Designing a minibinder for peroxiredoxin-5

The binder covers a surface of peroxiredoxin-5 made of several loops and a neighboring helix. Exposed phenylalanines give it a hydrophobic core, with charged side chains nearby and a loop bearing proline, valine and leucine alongside. The binder is a 79-residue miniprotein that meets this surface with two helices and the loop between them.

Target sequence: MTIKEGDSLPDVEIFDGEPGKKIKVTELFKGKKGILIAVPGAFTPGCSQKHLPSYVKKYDDITAKGVEVIACISVNDPFVMASWGKDQNVGDKIHMLADPEGKFTKAMGLELAANPVLGNARSKRYSAIVDDGVITKLNVEPDGTGTTCSLSDEILKSL

Starting binder sequence: SRELRRLKRMLRALRAHMRERRAKIRELRRLIREGEDGPYPELTRAEKEEKLAIMEREYRALERLEAEIEREIRELEAQ

Computed backbone of the complex, before any changes:
């Protein structure tokens, strides 16, 4: 089943920023207005050049709209996600979440068909507004990989 | 200290992870050099090279993370 607006985020454990910090995604957003973005892979061109940077660039505009937490999730190991966050200069602005077994991504129903180069099922690219763990807006890229409706300028229209 | 023990555990895990990744990089380089498919029969040579470039970029970032953790440990040990 594919997640939709009105659904709660899956109550699945992921890694936040480092391999020793395992949390449930629902705890990160509990009691908060937040944004969750997902990318097909850390260190890939669309993710590194457009998607994640758009949220870093617009961080102040987004938080001025009442967003208290921004997270980026990918089917990558937690060391890679931590390293990617440092290379992207996200600082404390964006939680870099690792879903190394793809359990959260599968529970969302937003798996991207296996890319032979990446070697495993990944996440479709999306952005979501989350209110106390409930998805209130969900922008999934139509082809799963494009950098259009999931960019920060589009999500800002719904904040 | 507790923070120092945490950093040392993290460094050991990172180094083990880096060794595994380095072995996979070496094997993929060998496969490309020798024109073999190995576990990637569906990838062209160009796609194997793209995969290698991604793996190498990730590995260089892990090296930067390793250096940062090593620096933090040295700073704490000097206190």
């Amino acid at each position: 089943m594919t997640i939709k607006e009105g659904d709660s985020l899956p109550d699945v454990e992921i890694f936040d920023g480092e391999p020793g910090k395992k949390i449930k995604v629902t705890e990160l957003f509990k009691g908060k207005k937040g944004i969750l973005i997902a990318v097909p892979g850390a260190f890939t061109p669309g993710c590194s050049q457009k998607h994640l940077p758009s949220y870093v660039k617009k961080y102040d505009d987004i938080t001025a709209k009442g967003v208290e937490v921004i997270a980026c999730i990918s089917v990558n190991d937690p060391f890679v996600m931590a390293s990617w966050g440092k290379d992207q200069n996200v600082g404390d602005k964006i939680h870099m979440l690792a879903d190394p077994e793809g359990k959260f991504t599968k529970a969302m129903g937003l798996e991207l068909a296996a890319n032979p180069v990446l070697g495993n099922a990944r996440s479709k690219r999306y952005s979501a507004i989350v209110d106390d763990g409930v998805i209130t807006k969900l922008n999934v890229e139509p082809d799963g990989t494009g950098t259009t409706c999931s960019l920060s300028d589009e999500i800002l229209k719904s904040l | 200290s507790r923070e120092l023990r945490r950093l040392k555990r993290m460094l050991r895990a990172l180094r083990a992870h880096m060794r595994e990744r380095r072995a996979k990089i070496r094997e993929l380089r060998r496969l490309i050099r020798e024109g073999e498919d190995g576990p990637y029969p569906e990838l062209t040579r160009a796609e194997k090279e793209e995969k290698l470039a991604i793996m190498e970029r990730e590995y260089r970032a892990l090296e930067r993370l390793e250096a940062e953790i090593e620096r933090e440990i040295r700073e704490l040990e000097a206190q």

All structures and binding outcomes described here come from computation, not from measurement. Each mutant is compared with the parent sequence, meaning the best design up to that point.

What happens when R21K exchanges one positive side chain for another in the binder's first helix? The mutation is predicted to be neutral, and the parent sequence stays. Arg21 forms a salt bridge with the target's Asp77, whereas lysine only grazes the target's Val80. Binder Ala13 also comes into contact with target Phe79, so the bridge may be worth little, or its loss may be offset.

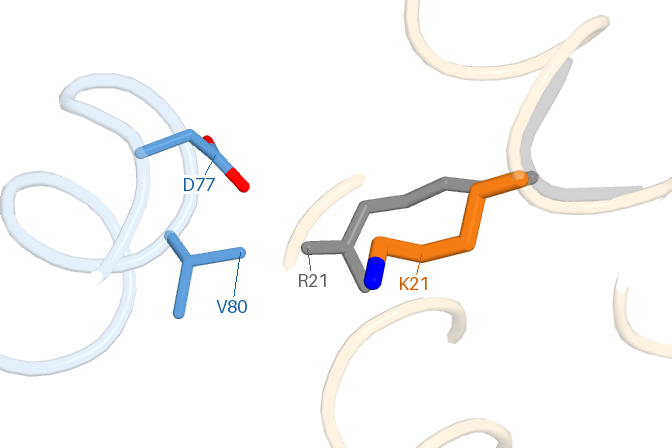
R21K beside target Asp77 and Val80, with the old side chain in gray, the new one in orange and target residues in blue. In every panel, a dashed line is a polar contact in that particular model; only those that persist from model to model count as bonds in the text.

How does E50L, in the second helix, compare? Predicted affinity is about the same, and Glu50 is retained. Both glutamate and leucine rest against the target's Val117. Leucine might seem the more natural partner for valine, but neither that match nor new contacts from binder Lys51 to target Val117 and binder Leu62 to target Val80 yield a computed advantage.

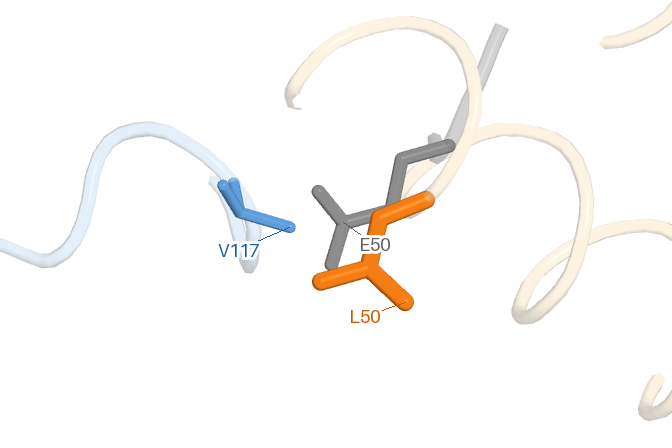
E50L and the target's Val117.

What do M10L and L65Y, one in each helix, do together? The pair is predicted to be beneficial, and both enter the parent sequence. Binder position 10 shifts its contact from the target's Glu18 to Pro19. Tyr65 keeps the leucine's contact with target Lys86 and also reaches target Ala82. Elsewhere, binder Ala13 meets target Phe79, while binder Leu43 leaves target Val117. The ring may cover more of the target helix, and leucine may suit the nonpolar proline, but neither mutation can be credited alone.

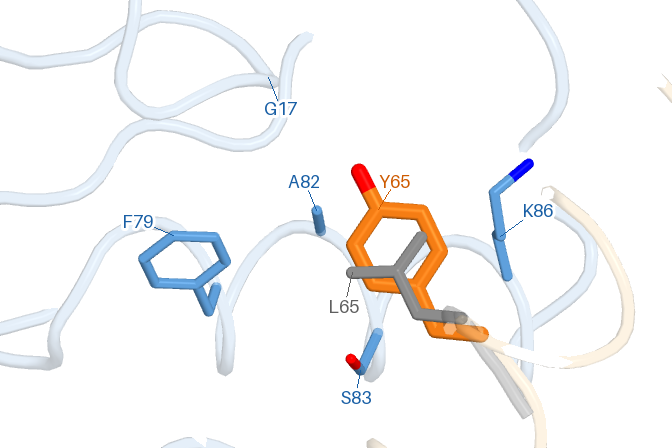
L65Y among target Gly17, Phe79, Ala82, Ser83 and Lys86.

What is the effect of L14V in the first helix? The calculation shows no clear preference, so Leu14 remains. Valine is shorter than leucine but still lies against the target's Phe79, suggesting that this nonpolar contact tolerates a modest reduction in size.

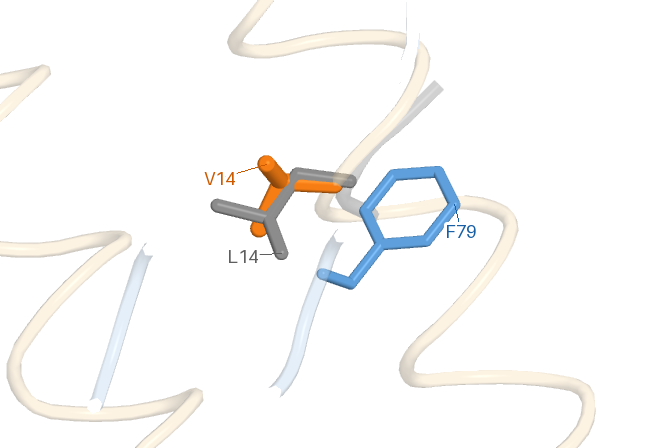
L14V next to the target's Phe79.

How does R6A, near the start of that helix, fare? This mutant is expected to be a weaker binder and is set aside. Arg6 makes a salt bridge with the target's Glu18, while alanine, short and uncharged, has no lasting contact with the target. Losing the charge pair is the likely cost.

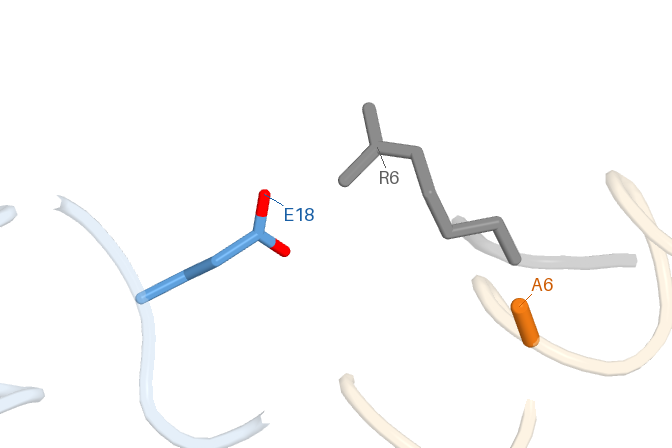
R6A with the target's Glu18.

What follows when K51W puts an aromatic side chain in the second helix? Predicted affinity hardly moves, and Lys51 stays. The lysine touches the target's Val117 and hydrogen-bonds to its backbone. Tryptophan keeps the packing without the hydrogen bond, and binder His17 gains contact with target Asp77. The bond appears to be replaceable.

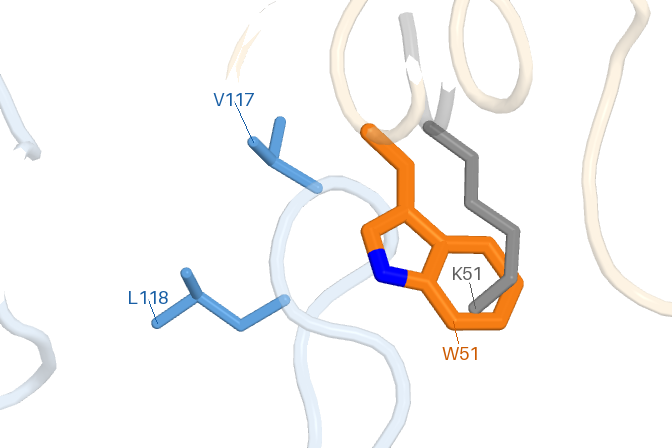
K51W near target Val117 and Leu118.

And R64Y, farther along the same helix? It is predicted to be deleterious, so Arg64 is kept. Arginine pairs with the negative charge of the target's Asp87, but tyrosine finds no stable partner on the target. An uncharged ring seems to offer nothing here in exchange for the salt bridge.

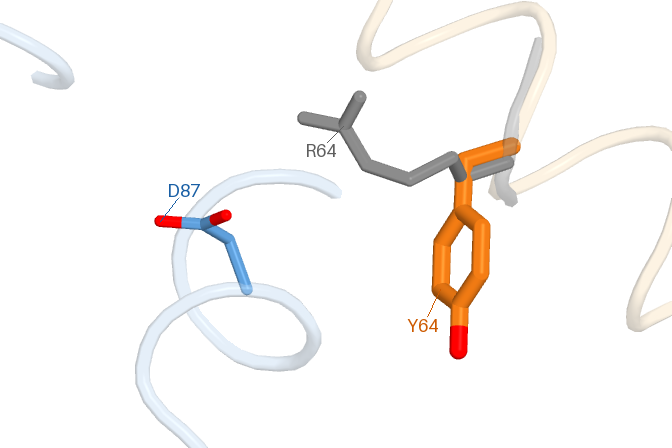
R64Y and the target's Asp87.

What does E47D do by shortening an acidic side chain in the second helix? It is predicted to be neutral and is not carried forward. Aspartate touches the target's Val117 just as glutamate does, so the extra length appears unimportant.

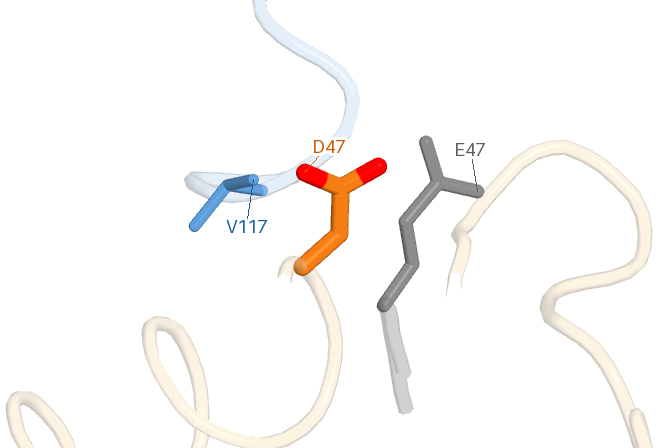
E47D beside the target's Val117.

How does the design respond to L43M in the binder's connecting loop? Predicted affinity is higher, and Met43 joins the parent sequence. Leucine and methionine both sit against the target's Pro116, and no other contact changes. The contacts therefore do not explain the gain.

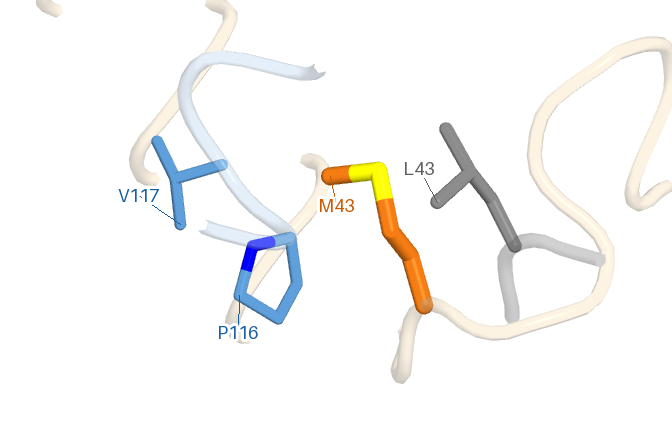
L43M with target Pro116 and Val117.

What happens with L14E, which places an acid in the first helix? The mutant is expected to be a much weaker binder and is dropped. Leu14 lies against the ring of the target's Phe79, whereas glutamate scarcely reaches it. Since valine is tolerated here, the position probably needs nonpolar character more than an exact shape. A carboxylate is costly to shield from water and makes a poor partner for a phenyl ring.

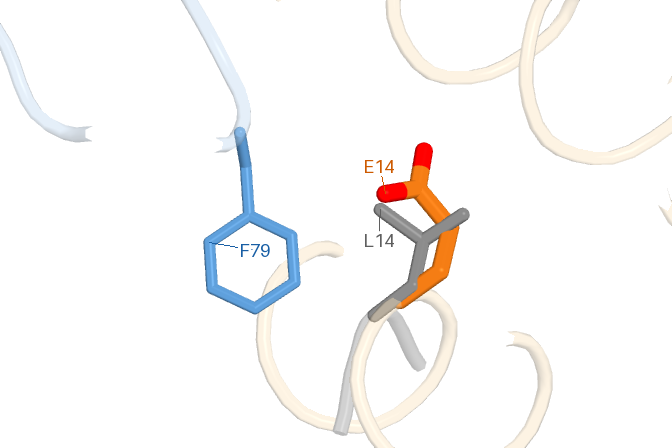
L14E and the target's Phe79.

How does A61W, in the second helix, turn out? It is strongly disfavored by the calculation, and Ala61 stays. Alanine fits against the target's Phe43. Tryptophan touches that ring and target Asp87, but binder Glu58 loses its contact with Phe43, and binder Arg64 loses its salt bridge to Asp87. The bulky side chain apparently makes its own contacts at its neighbors' expense.

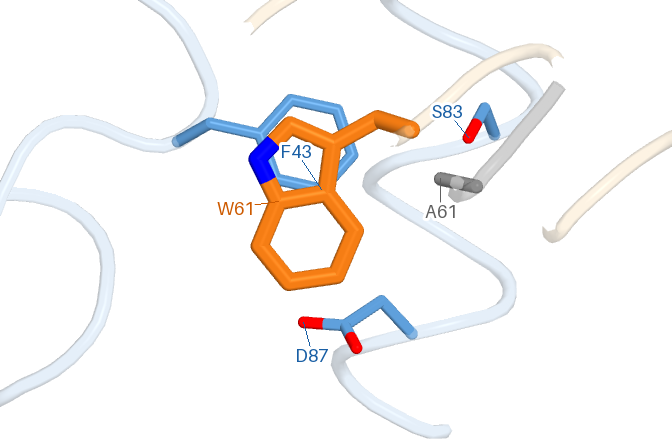
A61W among target Phe43, Ser83 and Asp87.

What comes of combining R6K and L10D in the first helix? Predicted affinity is far lower, and neither mutation is kept. In the parent sequence, Arg6 pairs with target Glu18 and Leu10 rests on target Pro19. The mutant cannot be placed reliably on the target, so its contacts are unknown. Aspartate could spoil the nonpolar contact and repel Glu18, but its effect cannot be separated from that of the lysine.

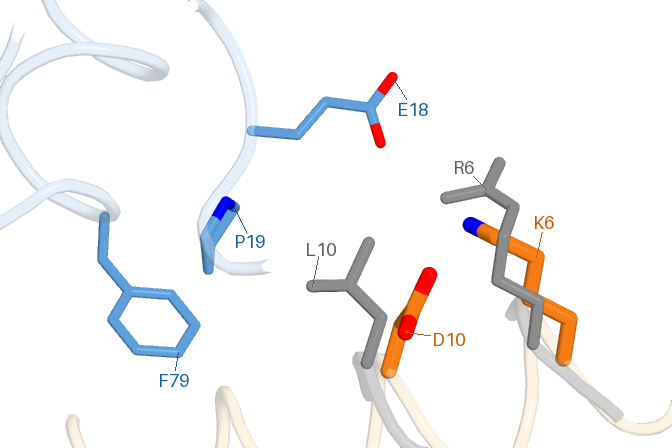
R6K and L10D with target Glu18, Pro19 and Phe79.

What does I54L change by swapping one isomer for another in the second helix? The mutant is expected to be a stronger binder and becomes the parent sequence. Ile54 only brushes the target's Phe43, Thr44, Val117 and Leu118, while Leu54 settles against Phe43 and Thr44. Leucine branches farther from the backbone, which probably puts its methyl groups within better reach of this loop. Its greater tendency to form helices may also help.

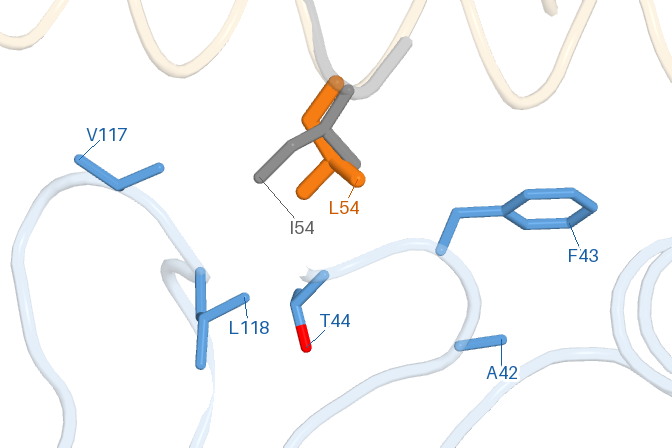
I54L amid target Ala42, Phe43, Thr44, Val117 and Leu118.

How does E50Y fare in this background? It is predicted to be neutral, leaving Glu50 in place. Tyrosine keeps the contact with target Val117, but its neighbors rearrange. Binder Glu47 and Lys51 leave Val117, the lysine moves its hydrogen bond to the backbone of target Leu118, and binder Tyr40 meets target Gly119. The two arrangements seem roughly equivalent.

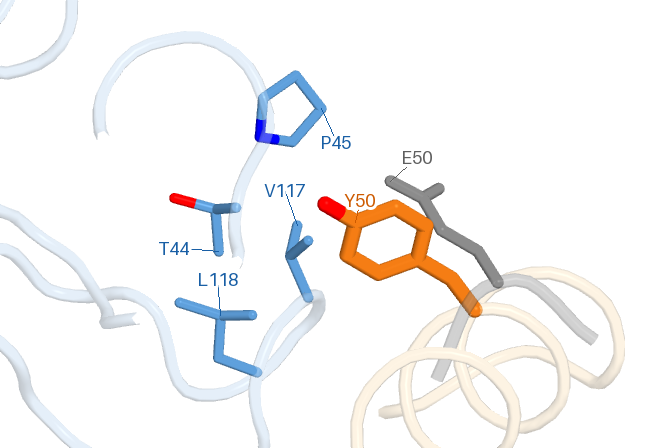
E50Y near target Thr44, Pro45, Val117 and Leu118.

What about A13W in the first helix together with A61Q in the second? The pair is predicted to be highly deleterious, and both alanines remain. Trp13 keeps the contact with target Phe79 and adds the target's Pro19 and Gly20. Gln61 keeps target Phe43 and adds target Asp87, and binder Tyr65 gains target Ser83. However, binder Leu54 comes away from the target's Phe43 and Thr44. Crowding at position 61 would agree with the A61W result, although Trp13 may also be responsible.

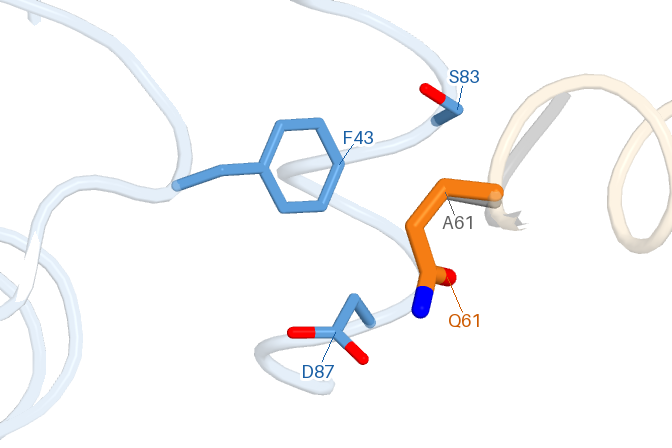
A61Q with target Phe43, Ser83 and Asp87.

What results from K51L and R57K, both in the second helix? Predicted affinity is essentially unchanged, and neither is adopted. Leu51 gives up the lysine's packing and hydrogen bond at target Val117 and leans on target Leu118, while binder Glu47 also leaves Val117. Lys57 preserves the arginine's hydrogen bond to the backbone of target Phe43 and packs against that residue too. The changes may each be minor, or they may cancel.

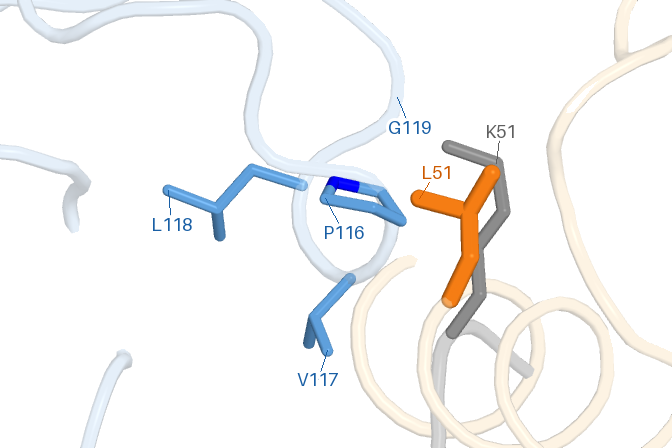
K51L alongside target Pro116, Val117, Leu118 and Gly119.

How does M43D, which puts a charge in the connecting loop, compare? The calculation neither favors nor disfavors it, so Met43 stays. Aspartate still touches target Pro116, though binder Glu47 loses its contact with target Val117 and binder Lys51 its hydrogen bond there. Because aspartate does about as well as methionine, hydrophobicity is an unlikely explanation for the earlier gain at this position.

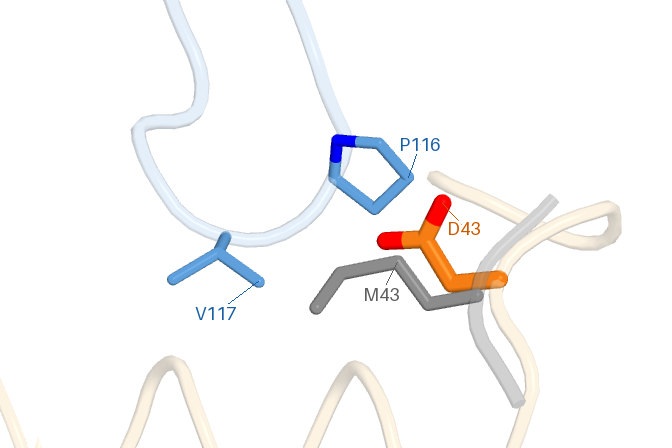
M43D beside target Pro116 and Val117.

What does E50S do by placing a small polar side chain in the second helix? It is predicted to be neutral, and the parent sequence stands. Unlike glutamate, serine makes no persistent contact with the target. As with E50Y, binder Glu47 and Lys51 leave target Val117, Lys51 bonds to the backbone of target Leu118, and binder Tyr40 reaches target Gly119. With leucine, tyrosine and serine all tolerated, position 50 appears to contribute little.

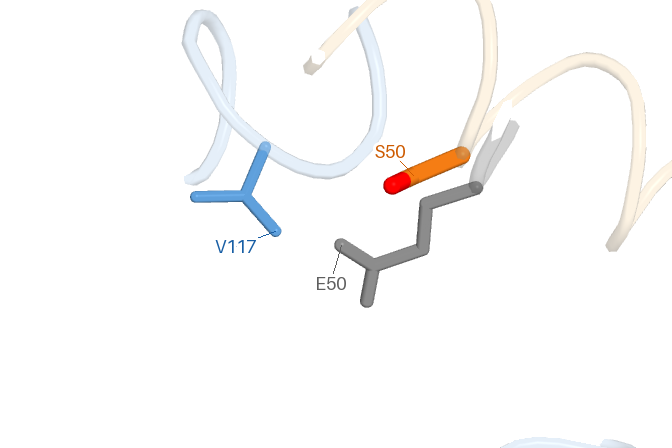
E50S and the target's Val117.

The best design overall carries M10L, L43M, I54L and L65Y. It is predicted to be a far better binder than the starting sequence, and its interface is modelled with confidence.

Final binder sequence: SRELRRLKRLLRALRAHMRERRAKIRELRRLIREGEDGPYPEMTRAEKEEKLALMEREYRALERYEAEIEREIRELEAQ

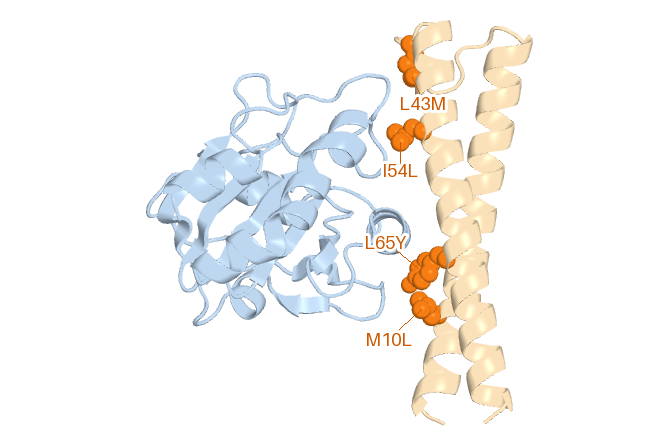
The whole final complex, with the target in pale blue, the binder in pale orange and the side chains that differ from the start as orange spheres.

What, then, does this target want from a binder? The predictions favor well-fitted nonpolar side chains against its Phe79 and Phe43. On the binder, that means leucine or valine at position 14, leucine over isoleucine at 54, and a small residue, alanine, at 61. Binder Leu10 and Tyr65 are favored as a pair, the first facing target Pro19 and the second target Ala82 and Lys86. Around this packing, the calculation favors arginines at binder positions 6 and 64, which form salt bridges with the target's Glu18 and Asp87.

Binder positions 47, 50 and 51, facing the target's Val117 loop, accept the substitutions tried, and position 21 accepts lysine. At position 43, methionine is preferred to leucine, though aspartate does about as well as methionine. The predictions argue against an acid at position 14, against bulk at 61 and against removing the positive charge at 6 or 64. They also disfavor R6K with L10D and A13W with A61Q. Added contacts alone are a poor guide on this surface, especially when they displace existing packing around the target's Phe43.